Mutating a nanobody against a DUF4440 domain-containing protein

The starting design was a nanobody modelled with all three CDR loops against a DUF4440 domain-containing protein from Actinomycetota, on a patch of strands and loops. All structures and binding effects here came from prediction, and none was measured.

Target sequence: MTAEIELMEERRWQAMIDKDIDALNALLHAQMRYTHSNATVDTKDSYITAIKNKVFDYRNVETKDTEIQLIGENDLGLVNGQALISVLAGGRELTLDCRYTCLWKHTDNGWQFLAWHNTPLPK

Starting nanobody: QVQLVESGGGSVQAGGSLRLSCAASGSTLLRYGLGWFRQAPGKEREGVAALYTGLAESYYADSVKGRFTVSLDNAKNTVYLQMNSLKPEDTALYYCAADERGVLDVDEPDEIDYWGQGTQVTVSA

Numbering runs sequentially along each chain, not by an antibody scheme. In CDR1, L30 and R31 met the target's N38 and T40 to D42. CDR2 lay against target N38 and the hydrophobic F56, V87 and L94, and reached R92, P120 and K123. CDR3 covered target V55, F56, A89 and G90 and formed a salt bridge with R92. Each step mutated the parent, meaning the best design up to that point.

The first step, Y to V at position 52 in CDR2, made the nanobody less likely to bind, by the model. The tyrosine had rested on target L94, and the mutant could not be placed with confidence. Valine may have been too short to fill that space.

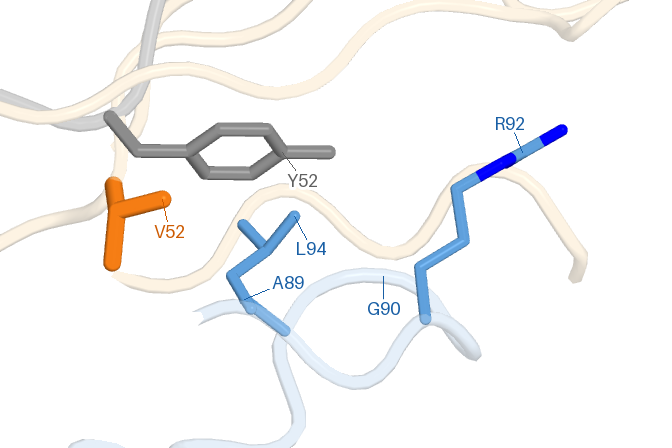
Y to V at position 52 near target A89, G90, R92 and L94, with the old side chain gray, the new one orange and target residues blue. Dashes in these pictures mark polar contacts in a single prediction; the text follows the consensus of the predictions, so the two can differ.

With D to G at position 107 in CDR3, predicted binding became far less likely. The aspartate had supplied the salt bridge to target R92, which glycine cannot make. No reliable complex emerged, so the lost charge and a floppier loop both remained possible causes.

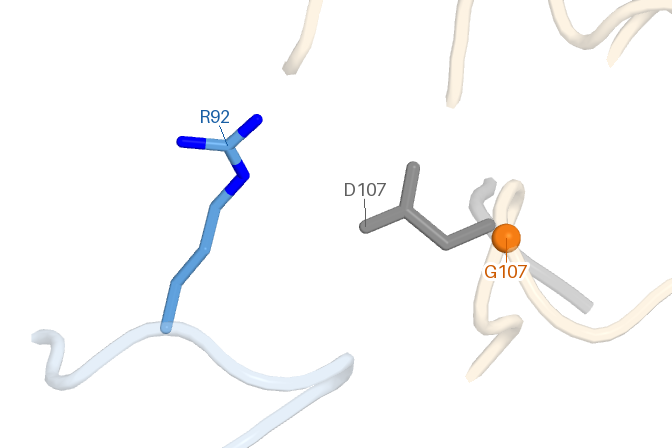
D to G at position 107, beside target R92.

Next came L to N at position 30 with L to Y at position 104, a pair the model rated far less likely to bind. L30 had leaned on target T40 and hydrogen bonded to N38 through its backbone, while L104 only grazed target G90. The mutant's placement was uncertain, and the blame could not be divided.

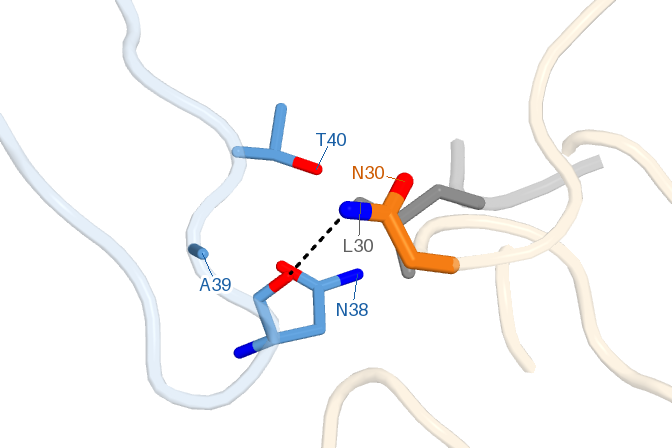
L to N at position 30, with target N38, A39 and T40.

R to G at position 101 lowered the modelled chance of binding. The arginine had hardly reached target V55, so its contacts did not explain why the mutant lacked a dependable pose. It may have helped shape CDR3.

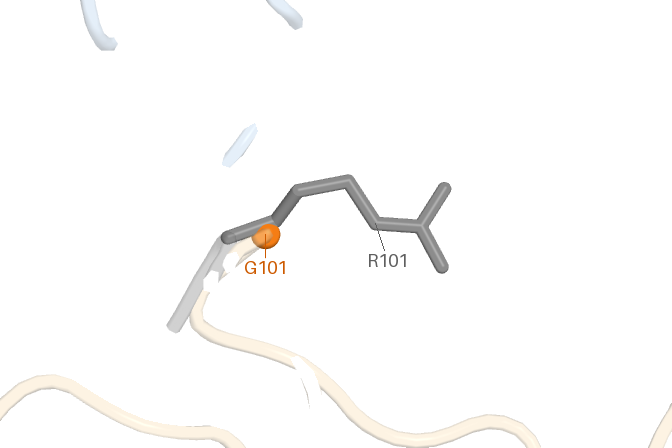
R to G at position 101, with no target residue close enough to draw.

Y to W at position 52 came out less likely to bind in the model. Tryptophan kept the contact with target L94 and added R92, so touching more of the target was not enough. With both a smaller and a larger residue falling short, tyrosine's shape or hydroxyl seemed to matter.

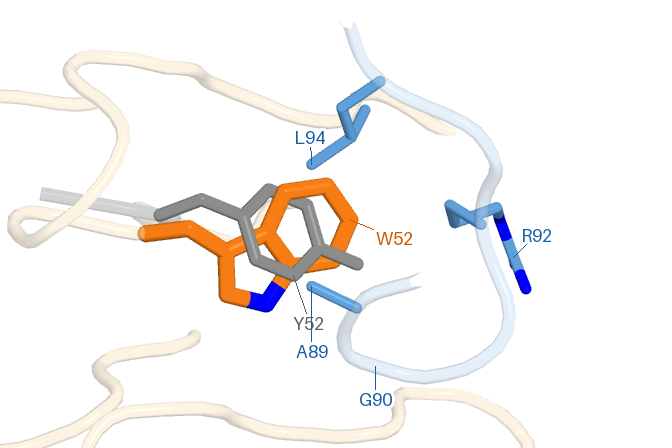
Y to W at position 52, with target A89, G90, R92 and L94.

A to L at position 56 left the predicted likelihood of binding about the same. Alanine's contacts with target P120 and K123 gave way to leucine's with S37 and N38, and the nanobody's T53 stopped packing against N38. It looked like an even trade, and the starting design stayed the parent.

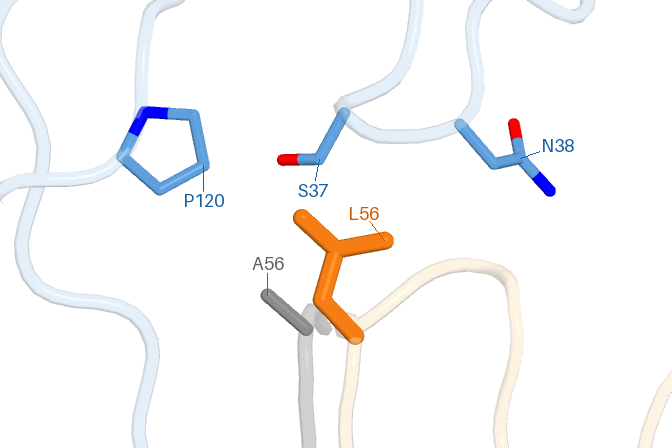
A to L at position 56, with target S37, N38 and P120.

G to R at position 54 with V to F at position 106 made binding more likely, by the model. Both old residues had only brushed the target. R54 lay against target H36 and F56, formed a salt bridge with D42, and made backbone-to-backbone hydrogen bonds with S37 and N38. F106 settled on target R92, a reasonable partner for an aromatic ring. The nanobody's Y52 also gained a hydrogen bond to the backbone of target V55 and contact with V87, though its L55 lost target F56. Neither mutation could be credited alone, and both entered the new parent.

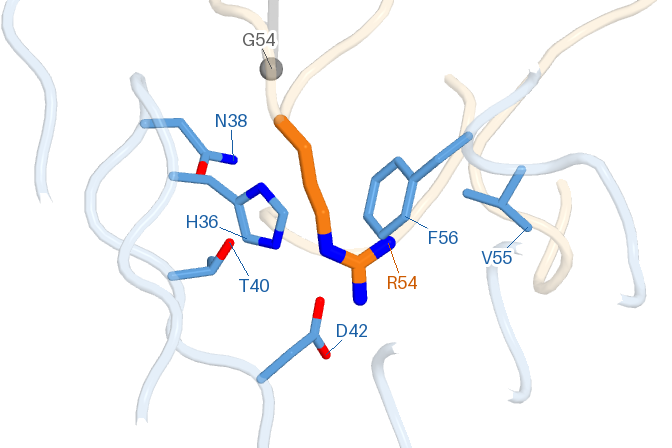
G to R at position 54, with target H36, N38, D42 and F56.

After E to S at position 57 and Y to Q at position 59, the design was predicted less likely to bind. Serine gave up the salt bridge to target K123, and glutamine kept only R92 of the tyrosine's target partners G90, R92 and L94. The nanobody's Y52 also lost its new contacts. Either mutation could have been responsible.

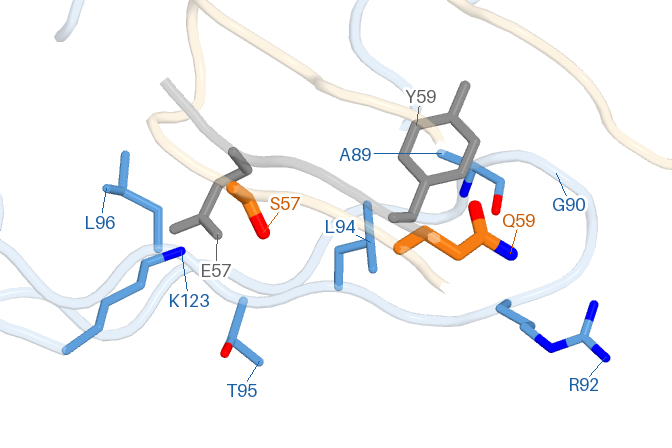
Y to Q at position 59 and E to S at position 57, with target G90, R92, L94 and K123.

Y to F at position 59 with L to I at position 104 reduced the computed likelihood of binding. Isoleucine, like leucine, merely skimmed target G90. Phenylalanine held target R92 but lost G90 and L94, and the nanobody's Y52 again let go of target V55 and V87. That suggested a role for the Y59 hydroxyl, although this step did not isolate it.

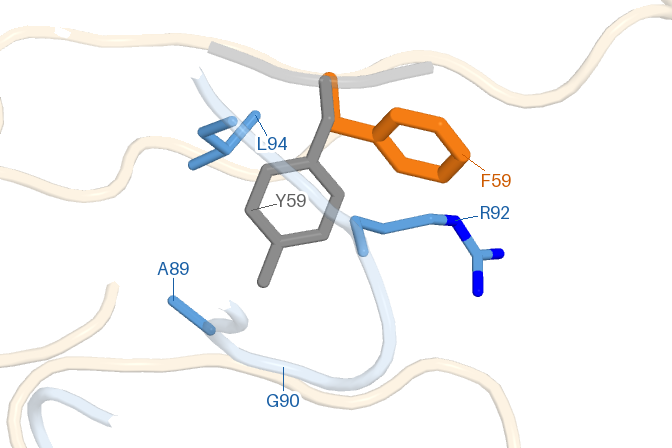
Y to F at position 59, with target A89, G90, R92 and L94.

Y to E at position 52 plus D to M at position 105 was far less likely to bind, by the model. Y52 had been hydrogen bonded to the backbone of target V55 and nestled among V87, A89 and L94, while D105 sat on target G90. The mutant had no trustworthy pose. A carboxylate among those hydrophobic side chains was a plausible cause, but the methionine may have contributed.

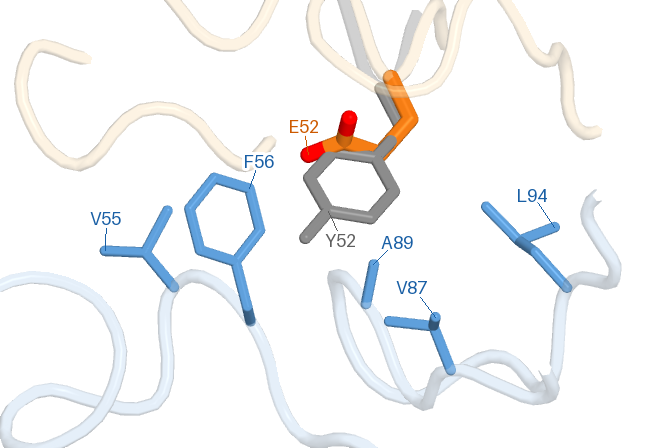
Y to E at position 52, with target V55, V87, A89 and L94.

R to V at position 54 raised the predicted chance of binding and was carried forward. Valine gave up the salt bridge to target D42 but kept the packing against H36 and F56 and the backbone bonds to S37 and N38. The nanobody's L55 added a backbone hydrogen bond to target S37. Apparently this site rewarded packing and backbone pairing, which suit a beta-branched residue, and did not need the charge.

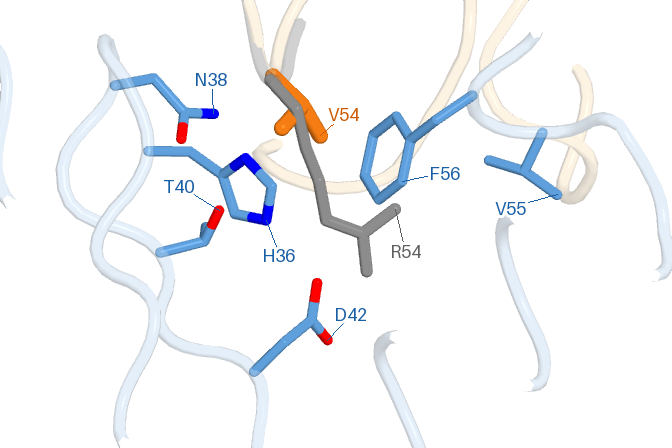
R to V at position 54, with target H36, N38, D42 and F56.

With E to L at position 57, the model judged binding more likely, and this became the parent. The salt bridge to target K123 was replaced by contact along the strand at L94, T95 and L96, and the nanobody's L55 regained target F56. Covering that largely hydrophobic stretch was probably worth more than an ion pair with the end of the target chain.

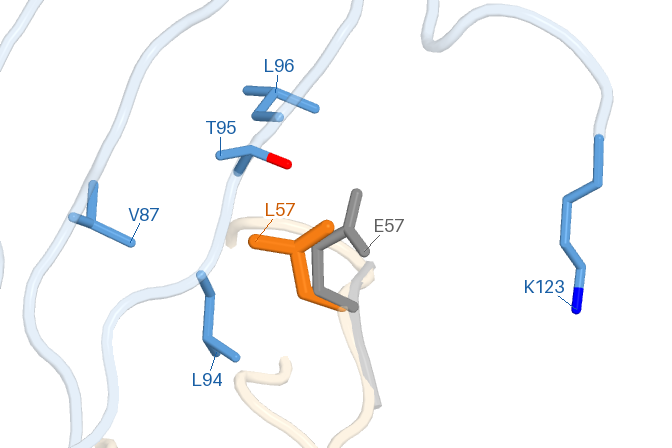
E to L at position 57, with target L94, T95, L96 and K123.

L to A at position 57 together with R to D at position 101 left the design far less likely to bind in the model. Alanine barely reached target L94, and the nanobody's L55 lost target F56. Position 101 stayed at the fringe of target V55. Lost packing was the visible cause, but replacing R101 alone had hurt earlier, so the charge reversal could also have counted.

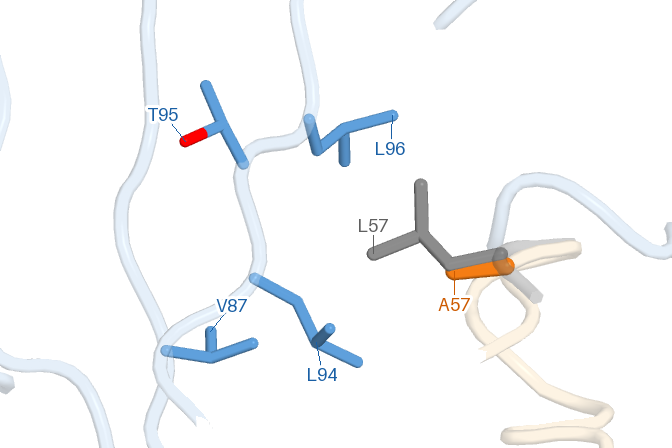
L to A at position 57, with target V87, L94, T95 and L96.

Y to V at position 59 made predicted binding less likely. Valine kept target R92 but lost L94, while the nanobody's Y52 moved its hydrogen bond from target V55 to A89 and left V87. Every variant at position 59 had disturbed Y52, suggesting that Y59 helped position it.

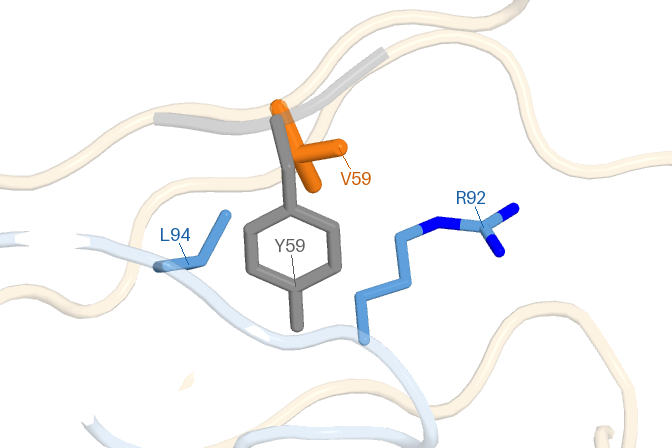
Y to V at position 59, with target R92 and L94.

For R to N at position 31, the modelled likelihood of binding fell. Arginine had hydrogen bonded to the backbone of target V41 and paired with D42, whereas asparagine only brushed T40. It presumably lacked both the reach and the charge.

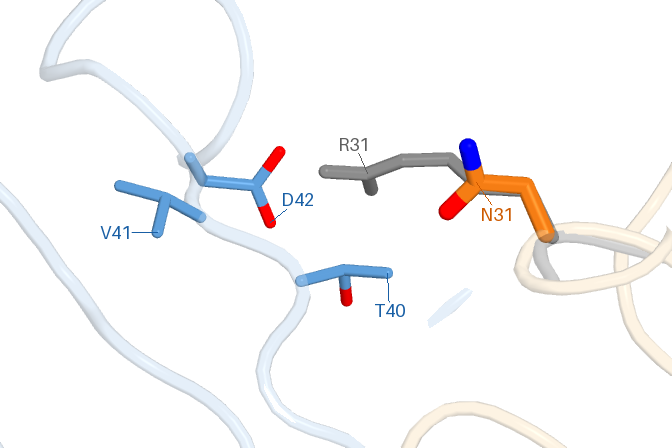
R to N at position 31, with target T40, V41 and D42.

T to G at position 53 with R to F at position 101 was less likely to bind, by the model. Glycine kept the backbone hydrogen bond to target N38, and phenylalanine touched target V55 as faintly as arginine had. Elsewhere, the nanobody's V54 gained a backbone bond with target S37, but its Y52 and L55 lost target L94 and F56, respectively. Either mutation may have shifted the loops.

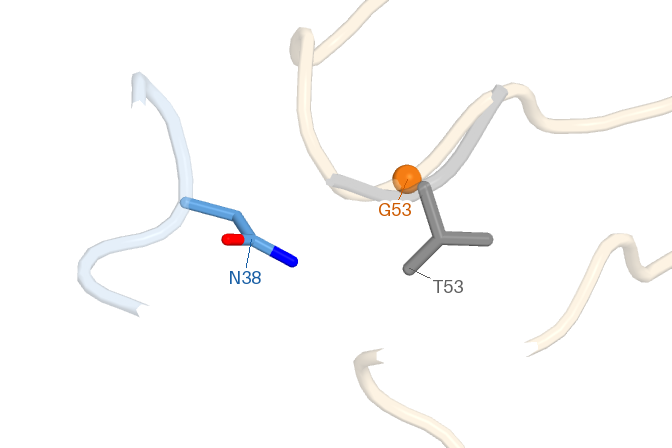
T to G at position 53, beside target N38.

The best design overall carried G to V at position 54, E to L at position 57 and V to F at position 106. By the model it was far more likely to bind than the start, and its interface was confidently predicted.

Final nanobody: QVQLVESGGGSVQAGGSLRLSCAASGSTLLRYGLGWFRQAPGKEREGVAALYTVLALSYYADSVKGRFTVSLDNAKNTVYLQMNSLKPEDTALYYCAADERGVLDFDEPDEIDYWGQGTQVTVSA

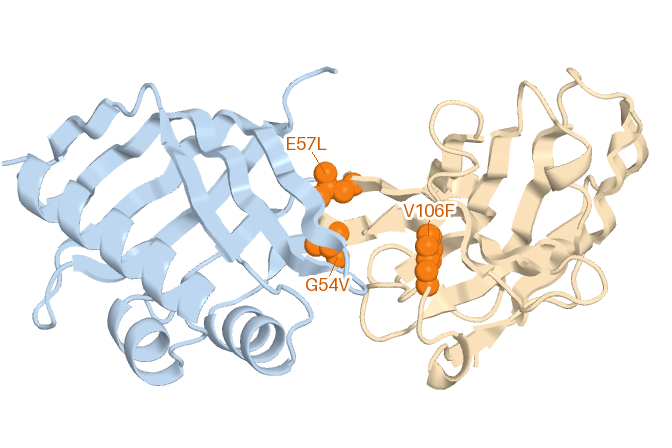
The whole final complex, with the target pale blue, the nanobody pale orange and side chains that differ from the start as orange spheres.

For this target, the predictions favored a largely hydrophobic CDR2 with its backbone hydrogen bonded to target S37 and N38. That meant a compact valine at position 54 against target H36 and F56, a leucine at 57 along target L94 to L96, and tyrosines at 52 and 59 around target L94. At the edges they favored a long, positive R31 for target D42 and an acidic D107, first seen paired with target R92. An aromatic F106 also suited R92, though it was never tested alone.

The predictions argued against replacing either tyrosine, even with another aromatic, and against shortening R31 or putting glycine at 107. Designs with a small residue at 57 also fared worse, though always alongside a second mutation. So did every design that replaced R101, which showed that a residue with little target contact was not necessarily free to change.